# Substitutions in a minibinder against a Hymenobacter DUF2314 protein

The target was a DUF2314 domain-containing protein from Hymenobacter, possibly one domain of it.

Target sequence: MIASFAQLLAFQATAQQNAPVNSAPLAPNAPADRPMSVVVADKADSEAASAAFEQHIAPAIKKARATLPQAKNRFLQGLPSGQAFYVTTRISDPNGPYEQVFVRVKQWQGTRVQGFIASQLDVVKTYQQNQLITFSTSDIFDWTISRPDGSEEGNFIGKLIDADSQ

Starting binder sequence: QKRKYPFTPGERELIKPLHFEALRLFWMWKAEAARNRREGGTPESDAAEDLTLRQFGAVYQQLMAAKA

Folding the sequences together gives this model.
Amino acid sequence: MIASFAQLLAFQATAQQNAPVNSAPLAPNAPADRPMSVVVADKADSEAASAAFEQHIAPAIKKARATLPQAKNRFLQGLPSGQAFYVTTRISDPNGPYEQVFVRVKQWQGTRVQGFIASQLDVVKTYQQNQLITFSTSDIFDWTISRPDGSEEGNFIGKLIDADSQ
Amino acid sequence: QKRKYPFTPGERELIKPLHFEALRLFWMWKAEAARNRREGGTPESDAAEDLTLRQFGAVYQQLMAAKA
Repeated sequence: MIASFAQLLAFQATAQQNAPVNSAPLAPNAPADRPMSVVVADKADSEAASAAFEQHIAPAIKKARATLPQAKNRFLQGLPSGQAFYVTTRISDPNGPYEQVFVRVKQWQGTRVQGFIASQLDVVKTYQQNQLITFSTSDIFDWTISRPDGSEEGNFIGKLIDADSQ
Repeated sequence: QKRKYPFTPGERELIKPLHFEALRLFWMWKAEAARNRREGGTPESDAAEDLTLRQFGAVYQQLMAAKA
């Protein structure tokens, strides 16, 4: 009998009552408050995978960064009622894990951006959802304008993921 | 009914959670590697970098298997 990631995830799900920190499915390798099994691949395969994955995501990141100045200008001019501006950045615990998050932008002055963490957090522990943070524009690698009807502009990483899920 | 970005961008299908996890591990590995090059590694930080890369590799293999 071979134990799979999905079987380990199902086992871990029954223990979630002790750590209600998020409502999203837990990552296979990192439930915050539960015993876990670590599944790894050999190093050579992992190095090849990282190169392939980096090549795969690079066009989305490049397009996001190339269009960011125009998106910033639209934010600064004021978006129509009900529209919201988000940027994608990374946050991390000191000497700890990193997490990619959406930040709802409130203020943008020069290279300094301030906004609220909009994403639910899975692994970092020194931050909270809705926390106000300030960071550099150099830490931005995607942007999203959301509309009340559920449509969006930008979010090139999210669109890549959606296309890969077809 | 339909989830609005950015709170839960992933679908509950198998591929989207694996893709988000692969992305998370990839960026974590890149950050650990950059830190180790900048500050010099220790046995512990070199082991963490190696573990993160190999965890990414396992998730990537599952992602590719799900897409096949």

All structures and binding effects here are model predictions, and experiments might show something different.

## Round 1: K to H at position 30

Binder K30, in helix 1, formed a salt bridge with target E54. In terms of predicted binding, H left the binder on par with the parent sequence (the best design so far), which was retained. H30 only grazed E54, but the binder shifted and its W27 gained a hydrogen bond to target Q100, perhaps offsetting the loss.

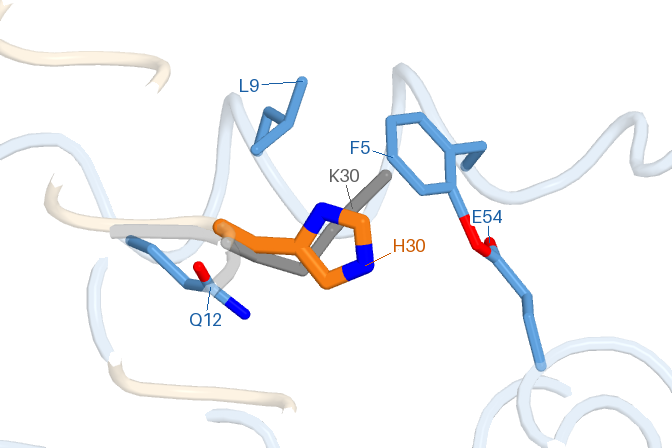
Binder K to H at position 30 near target E54, with the old side chain gray, the new one orange and target residues blue. Here and below, any dashes link polar atoms that lie close in one sampled model; the text counts only contacts that most of the models share.

## Round 2: W to G at position 27, F to Y at position 56

Binder W27, in helix 1, rested against target I61, R90 and F141, while F56, in helix 2, covered target A49, S50 and F53. The pair sharply lowered predicted affinity and was discarded. In a shifted pose, Y56 kept those neighbours and hydrogen-bonded to the A49 backbone, whereas G27 scarcely reached R90. Losing the large indole ring seemed the likelier cause, and glycine also tends to weaken helices.

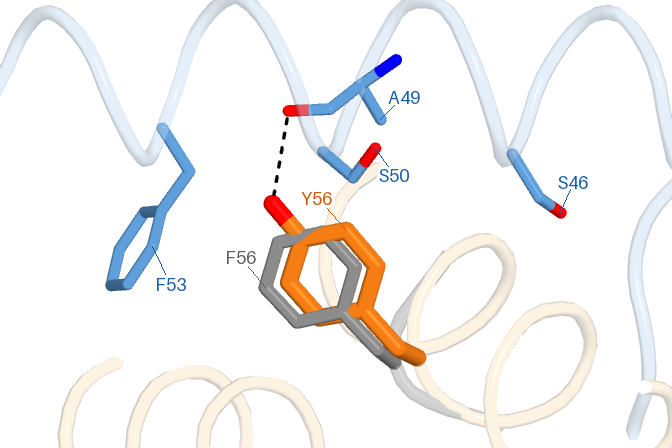
Binder F to Y at position 56, with target A49, S50 and F53.

## Round 3: P to A at position 17, H to Y at position 19

In binder helix 1, P17 had no lasting target contact, while H19 lay against target F53, I161 and D164 and hydrogen-bonded to D164. With both substitutions included, the binder was expected to outbind the parent sequence, and it became the new parent.

Y19 preserved those contacts and added packing and a hydrogen bond with target H56. The pose shifted, bringing binder R12 against target S165. A17 remained out of contact. Tyrosine's longer reach may have helped, as may removing a proline from a helix.

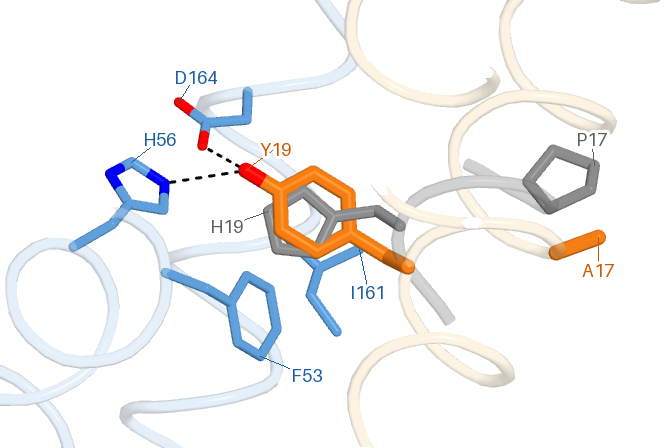
Binder P to A at position 17 and H to Y at position 19, with target F53, H56, I161 and D164.

## Round 4: F to Y at position 26, E to D at position 32

Binder F26, in helix 1, sat against target S50, F53, E54 and I57; E32, in the same helix, had no regular partner. The modelled interface was plausibly as stable as before, so the parent sequence stayed. Y26 traded its S50 contact for a hydrogen bond to E54, possibly an even exchange, and D32 found no partner either.

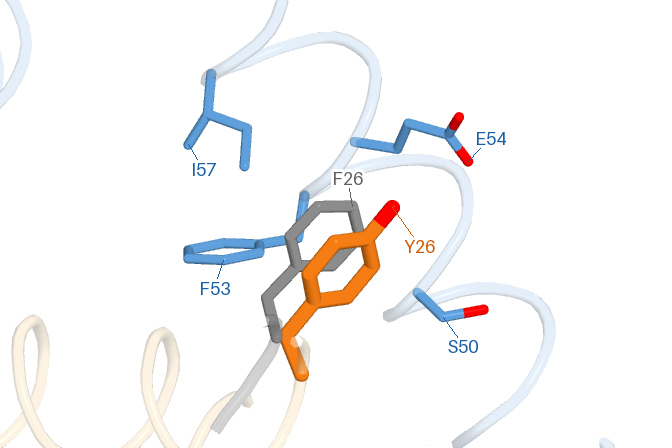
Binder F to Y at position 26, with target S50, F53, E54 and I57.

## Round 5: Y to W at position 19, R to E at position 54

Binder Y19 hydrogen-bonded to target H56 and D164. In helix 2, binder R54 lay along target V40, D42 and K43, with a backbone-to-backbone hydrogen bond to A41. Following these substitutions, the complex was predicted to be far less stable, and both were dropped. No reliable arrangement emerged. Tryptophan lacks tyrosine's hydroxyl, and glutamate would put negative charge near D42, so either could have been responsible.

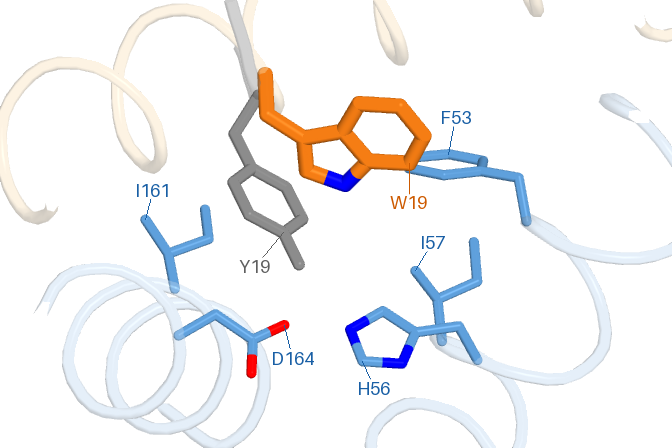
Binder Y to W at position 19, overlaid on the parent pose with target F53, H56 and D164.

## Round 6: A to R at position 48, Q to M at position 55

In binder helix 2, A48 made no steady contact, and Q55 hydrogen-bonded to the backbone of target S37. Of the parent sequence and this variant, the better predicted binder was the variant, which took over as parent.

R48 reached a target loop, hydrogen-bonding to the N95 backbone and lying across G96 and P97, while M55 leaned on target V38. As the pose shifted, binder R35 gained hydrogen bonds to target S92 and the G96 backbone and settled against Y98. Long arginine side chains suit exposed backbone carbonyls, although the hydrophobic methionine may also have contributed.

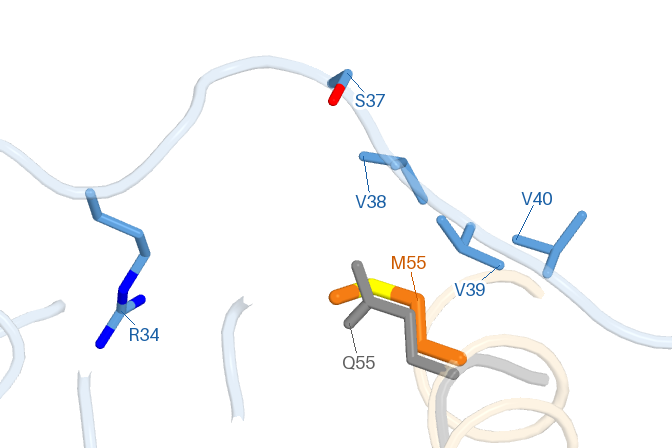
Binder Q to M at position 55, with target S37, V38, V39 and V40.

## Round 7: E to S at position 21, Y to Q at position 60

Binder E21, in helix 1, had no persistent contact; Y60, in helix 2, pressed on target A49 and F53. For binding the target, the pair presumably made the design far inferior to the parent sequence, and it was rejected. The binder could not be placed with confidence. Losing aromatic packing on F53 was a plausible cause, though serine might also have weakened helix 1.

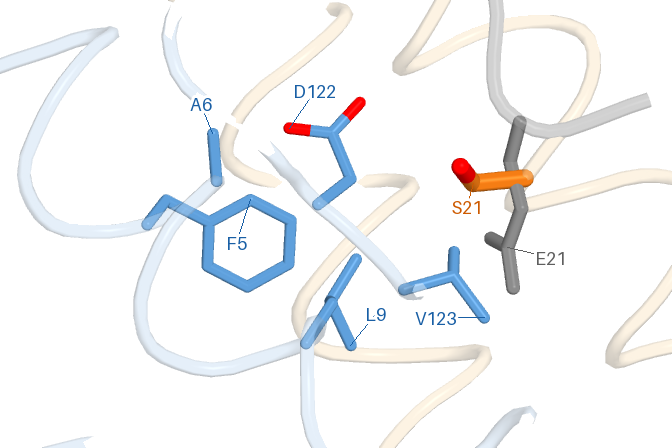
Binder E to S at position 21, with target F5, L9, D122 and V123.

## Round 8: F to Y at position 26, R to Q at position 54

Binder F26 contacted the target helix around F53, and R54 gripped the target stretch from V40 to K43. These substitutions greatly reduced computed affinity and were set aside. The binder moved, neither new residue held a target contact, and the salt bridge from binder K30 to target E54 disappeared. Since Y26 had been tolerated in round 4, suspicion fell on the shorter, uncharged Q54.

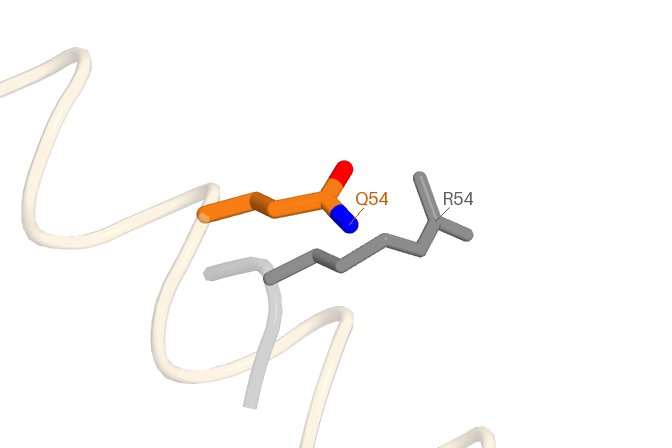
Binder R to Q at position 54, with the parent overlaid on the variant's pose and no target residues drawn.

## Round 9: R to E at position 35, R to A at position 48

Binder R35, in helix 1, and R48, in helix 2, both hydrogen-bonded to the target loop spanning S92 to Y98. With this pair included, the binder was expected to underperform the parent sequence badly, so the parent stood. No trustworthy pose was found. Neither new side chain could donate hydrogen bonds, and glutamate may have been repelled by target D93.

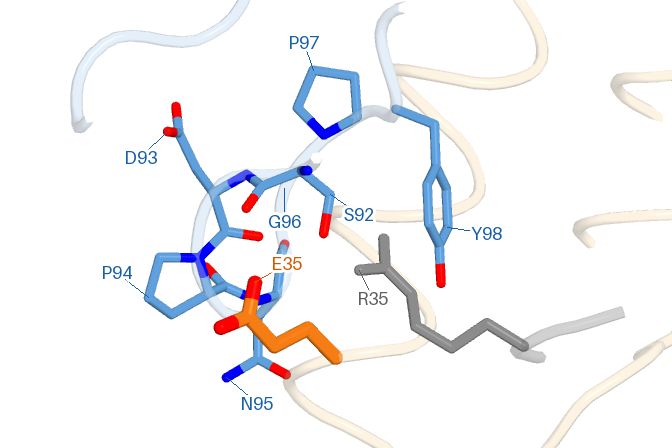
Binder R to E at position 35, overlaid on the parent pose with target S92 through Y98.

## Round 10: W to Q at position 27, R to L at position 48

Binder W27 lay on target I61 and F141, and R48 on target G96 and P97, with a hydrogen bond to the N95 backbone. The predicted interface afterwards was much less stable, and neither substitution was kept. The binding geometry was unresolved. Glutamine probably matched the hydrophobic patch poorly, and leucine could not supply arginine's hydrogen bond.

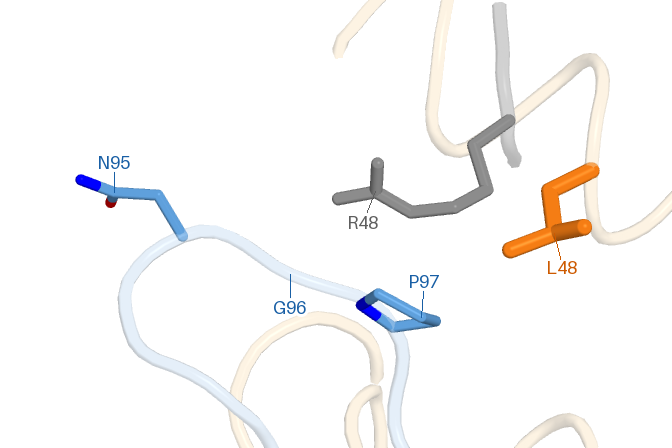
Binder R to L at position 48, overlaid on the parent pose with target N95, G96 and P97.

## Round 11: F to R at position 7

Binder F7, in the loop before helix 1, touched S165 and Q166 at the target's C-terminus. Following the substitution, the modelled complex was about equally stable, and the parent sequence remained. R7 still leaned on Q166 and hydrogen-bonded to both residues' backbones. This edge apparently accepted polar contacts as readily as aromatic packing.

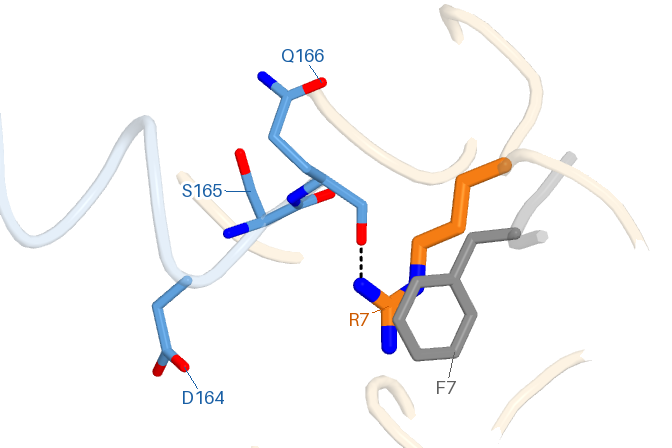
Binder F to R at position 7, with target D164, S165 and Q166.

## Round 12: A to P at position 17, M to Q at position 55

Binder A17 had no stable target contact, and M55 rested on target V38. Of the two designs, the better predicted binder was the parent sequence, which was kept. P17 stayed out of contact, and Q55 merely brushed target V39 and V40. In the shifted pose, binder W27 gained target I57 while binder R12 lost target S165. A helix strained by proline, poorer hydrophobic packing, or both could explain the decline.

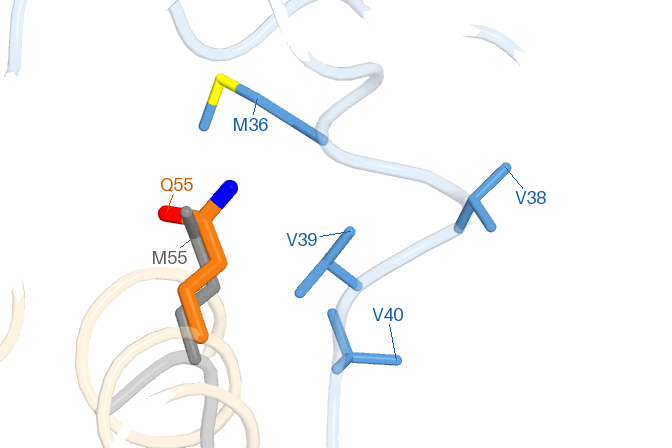
Binder M to Q at position 55, with target V38, V39 and V40.

## Round 13: K to E at position 67

Binder K67, at the end of helix 2, had started in a salt bridge with target D164 but by now hardly touched it. In terms of predicted binding, E made the design far inferior to the parent sequence and was discarded. No dependable pose emerged. So faint a contact could not explain the loss, but repulsion from the acidic region around D164 might.

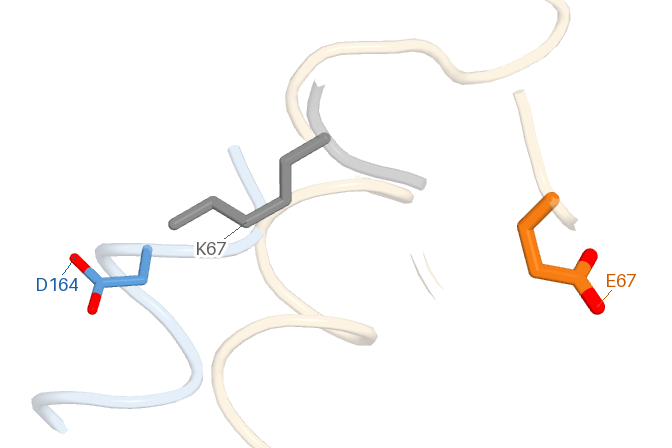
Binder K to E at position 67, overlaid on the parent pose with target D164.

## Round 14: W to Y at position 27, A to Q at position 31

In binder helix 1, W27 covered target I61 and F141, and A31 fitted against target R90 and Y98. The pair lowered predicted affinity steeply and was dropped. The binder's placement was uncertain. Tyrosine may have covered too little of the patch, or glutamine may have crowded a space suited to alanine.

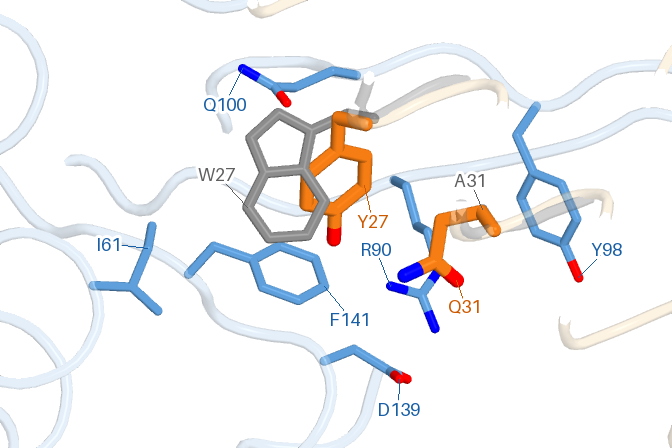
Binder W to Y at position 27 and A to Q at position 31, overlaid on the parent pose with target I61, R90, Y98 and F141.

## Round 15: R to A at position 54

Binder R54 lay against target V40 and K43, with its backbone hydrogen-bonded to that of A41. With A included, the binder was expected to fall far short of the parent sequence, which stayed. No convincing complex was modelled. Alanine could still offer the backbone bond, so this lone substitution implicated the arginine side chain, probably its length and its positive charge near target D42 and D45.

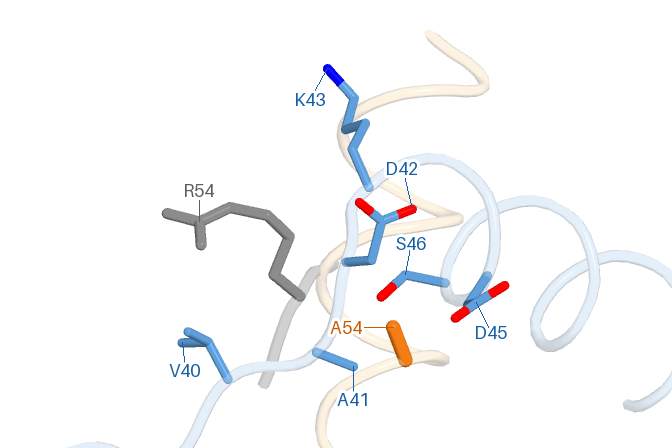
Binder R to A at position 54, overlaid on the parent pose with target V40 through K43.

## Round 16: R to S at position 54, A to I at position 58

Binder R54 and A58, a turn apart in helix 2, together met the target loop from V39 to K43, with A58 against V39 and V40. The computed interface was much less stable afterwards, and the pair was rejected. No credible pose remained. Given round 15, losing arginine was probably enough, leaving the bulkier isoleucine's own effect unknown.

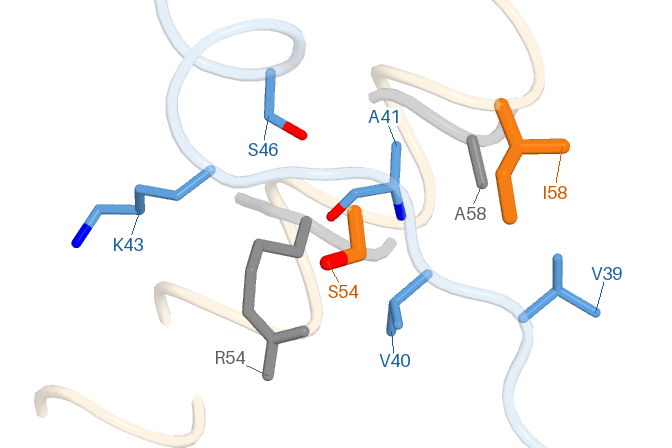
Binder R to S at position 54 and A to I at position 58, overlaid on the parent pose with target V39, V40 and K43.

## Round 17: F to E at position 20

Binder F20, in helix 1, leaned on target I161. Following the substitution, the complex was predicted to be more stable, and this variant became the parent sequence. E20 made only glancing contact with I161, so the contacts did not explain the gain. Perhaps the position was exposed enough to favor a polar residue.

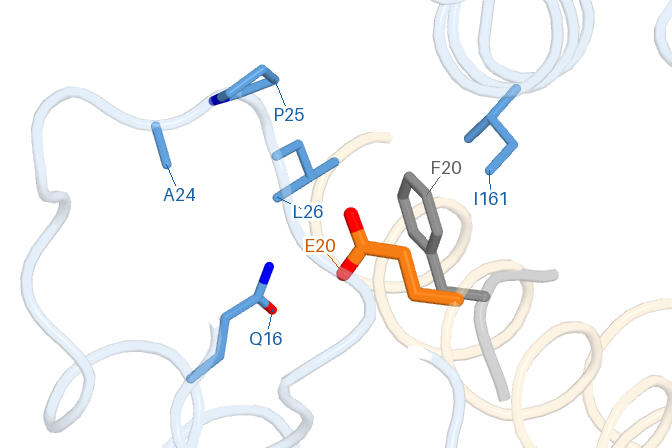
Binder F to E at position 20, with target I161, A24, P25 and L26.

## Round 18: A to H at position 22, L to A at position 53

Binder A22, in helix 1, sat against target F53, and binder L53, in helix 2, against target S46. Of the two designs, the better predicted binder by a wide margin was the parent sequence, which was retained. The variant had no well-defined pose. Histidine may have collided with F53, or alanine may have left a gap over S46.

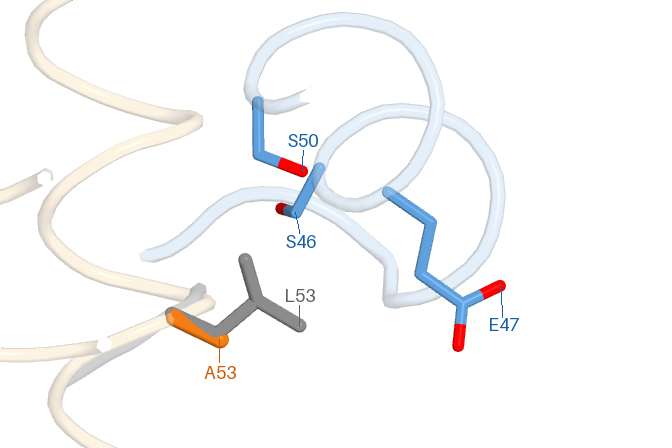
Binder L to A at position 53, with target S46, E47 and S50.

## The final design

The best design came from round 17 and was predicted to bind far better than the starting binder. It carried P to A at position 17, H to Y at position 19, F to E at position 20, A to R at position 48 and Q to M at position 55.

Final binder sequence: QKRKYPFTPGERELIKALYEEALRLFWMWKAEAARNRREGGTPESDAREDLTLRMFGAVYQQLMAAKA

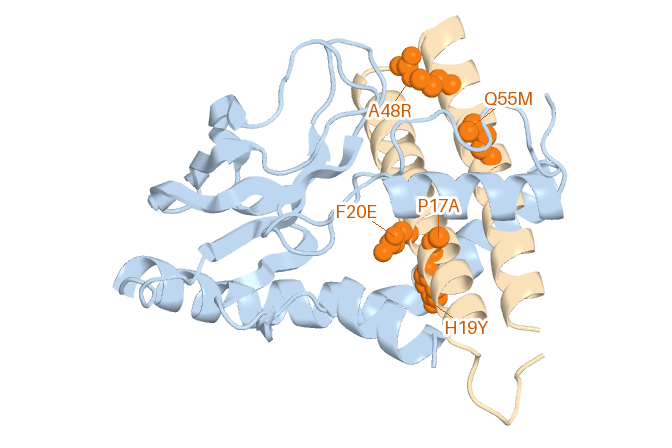
The whole final complex, with the target pale blue, the binder pale orange and side chains differing from the start as orange spheres.

## What this target wants from a binder

The predictions favored aromatic cover around target F53, supplied by binder Y19, F26, F56 and Y60, with Y19 also hydrogen-bonding to target H56 and D164. They favored tryptophan at binder position 27 over target I61 and F141, and small alanines at binder positions 22, 31 and 58, although these were only ever changed alongside other substitutions.

At the target's loops, the models preferred long, positively charged side chains: binder R54 beside target V40 to K43, the best-supported requirement, and binder R35 and R48 along target S92 to Y98. Binder positions 7 and 30 tolerated change, and position 20 did better with glutamate than phenylalanine.

The predictions argued against replacing binder R54 or placing negative charge at binder position 67, near target D164. Less directly, they also disfavored shrinking binder W27, removing the ring at position 60 and putting proline at position 17.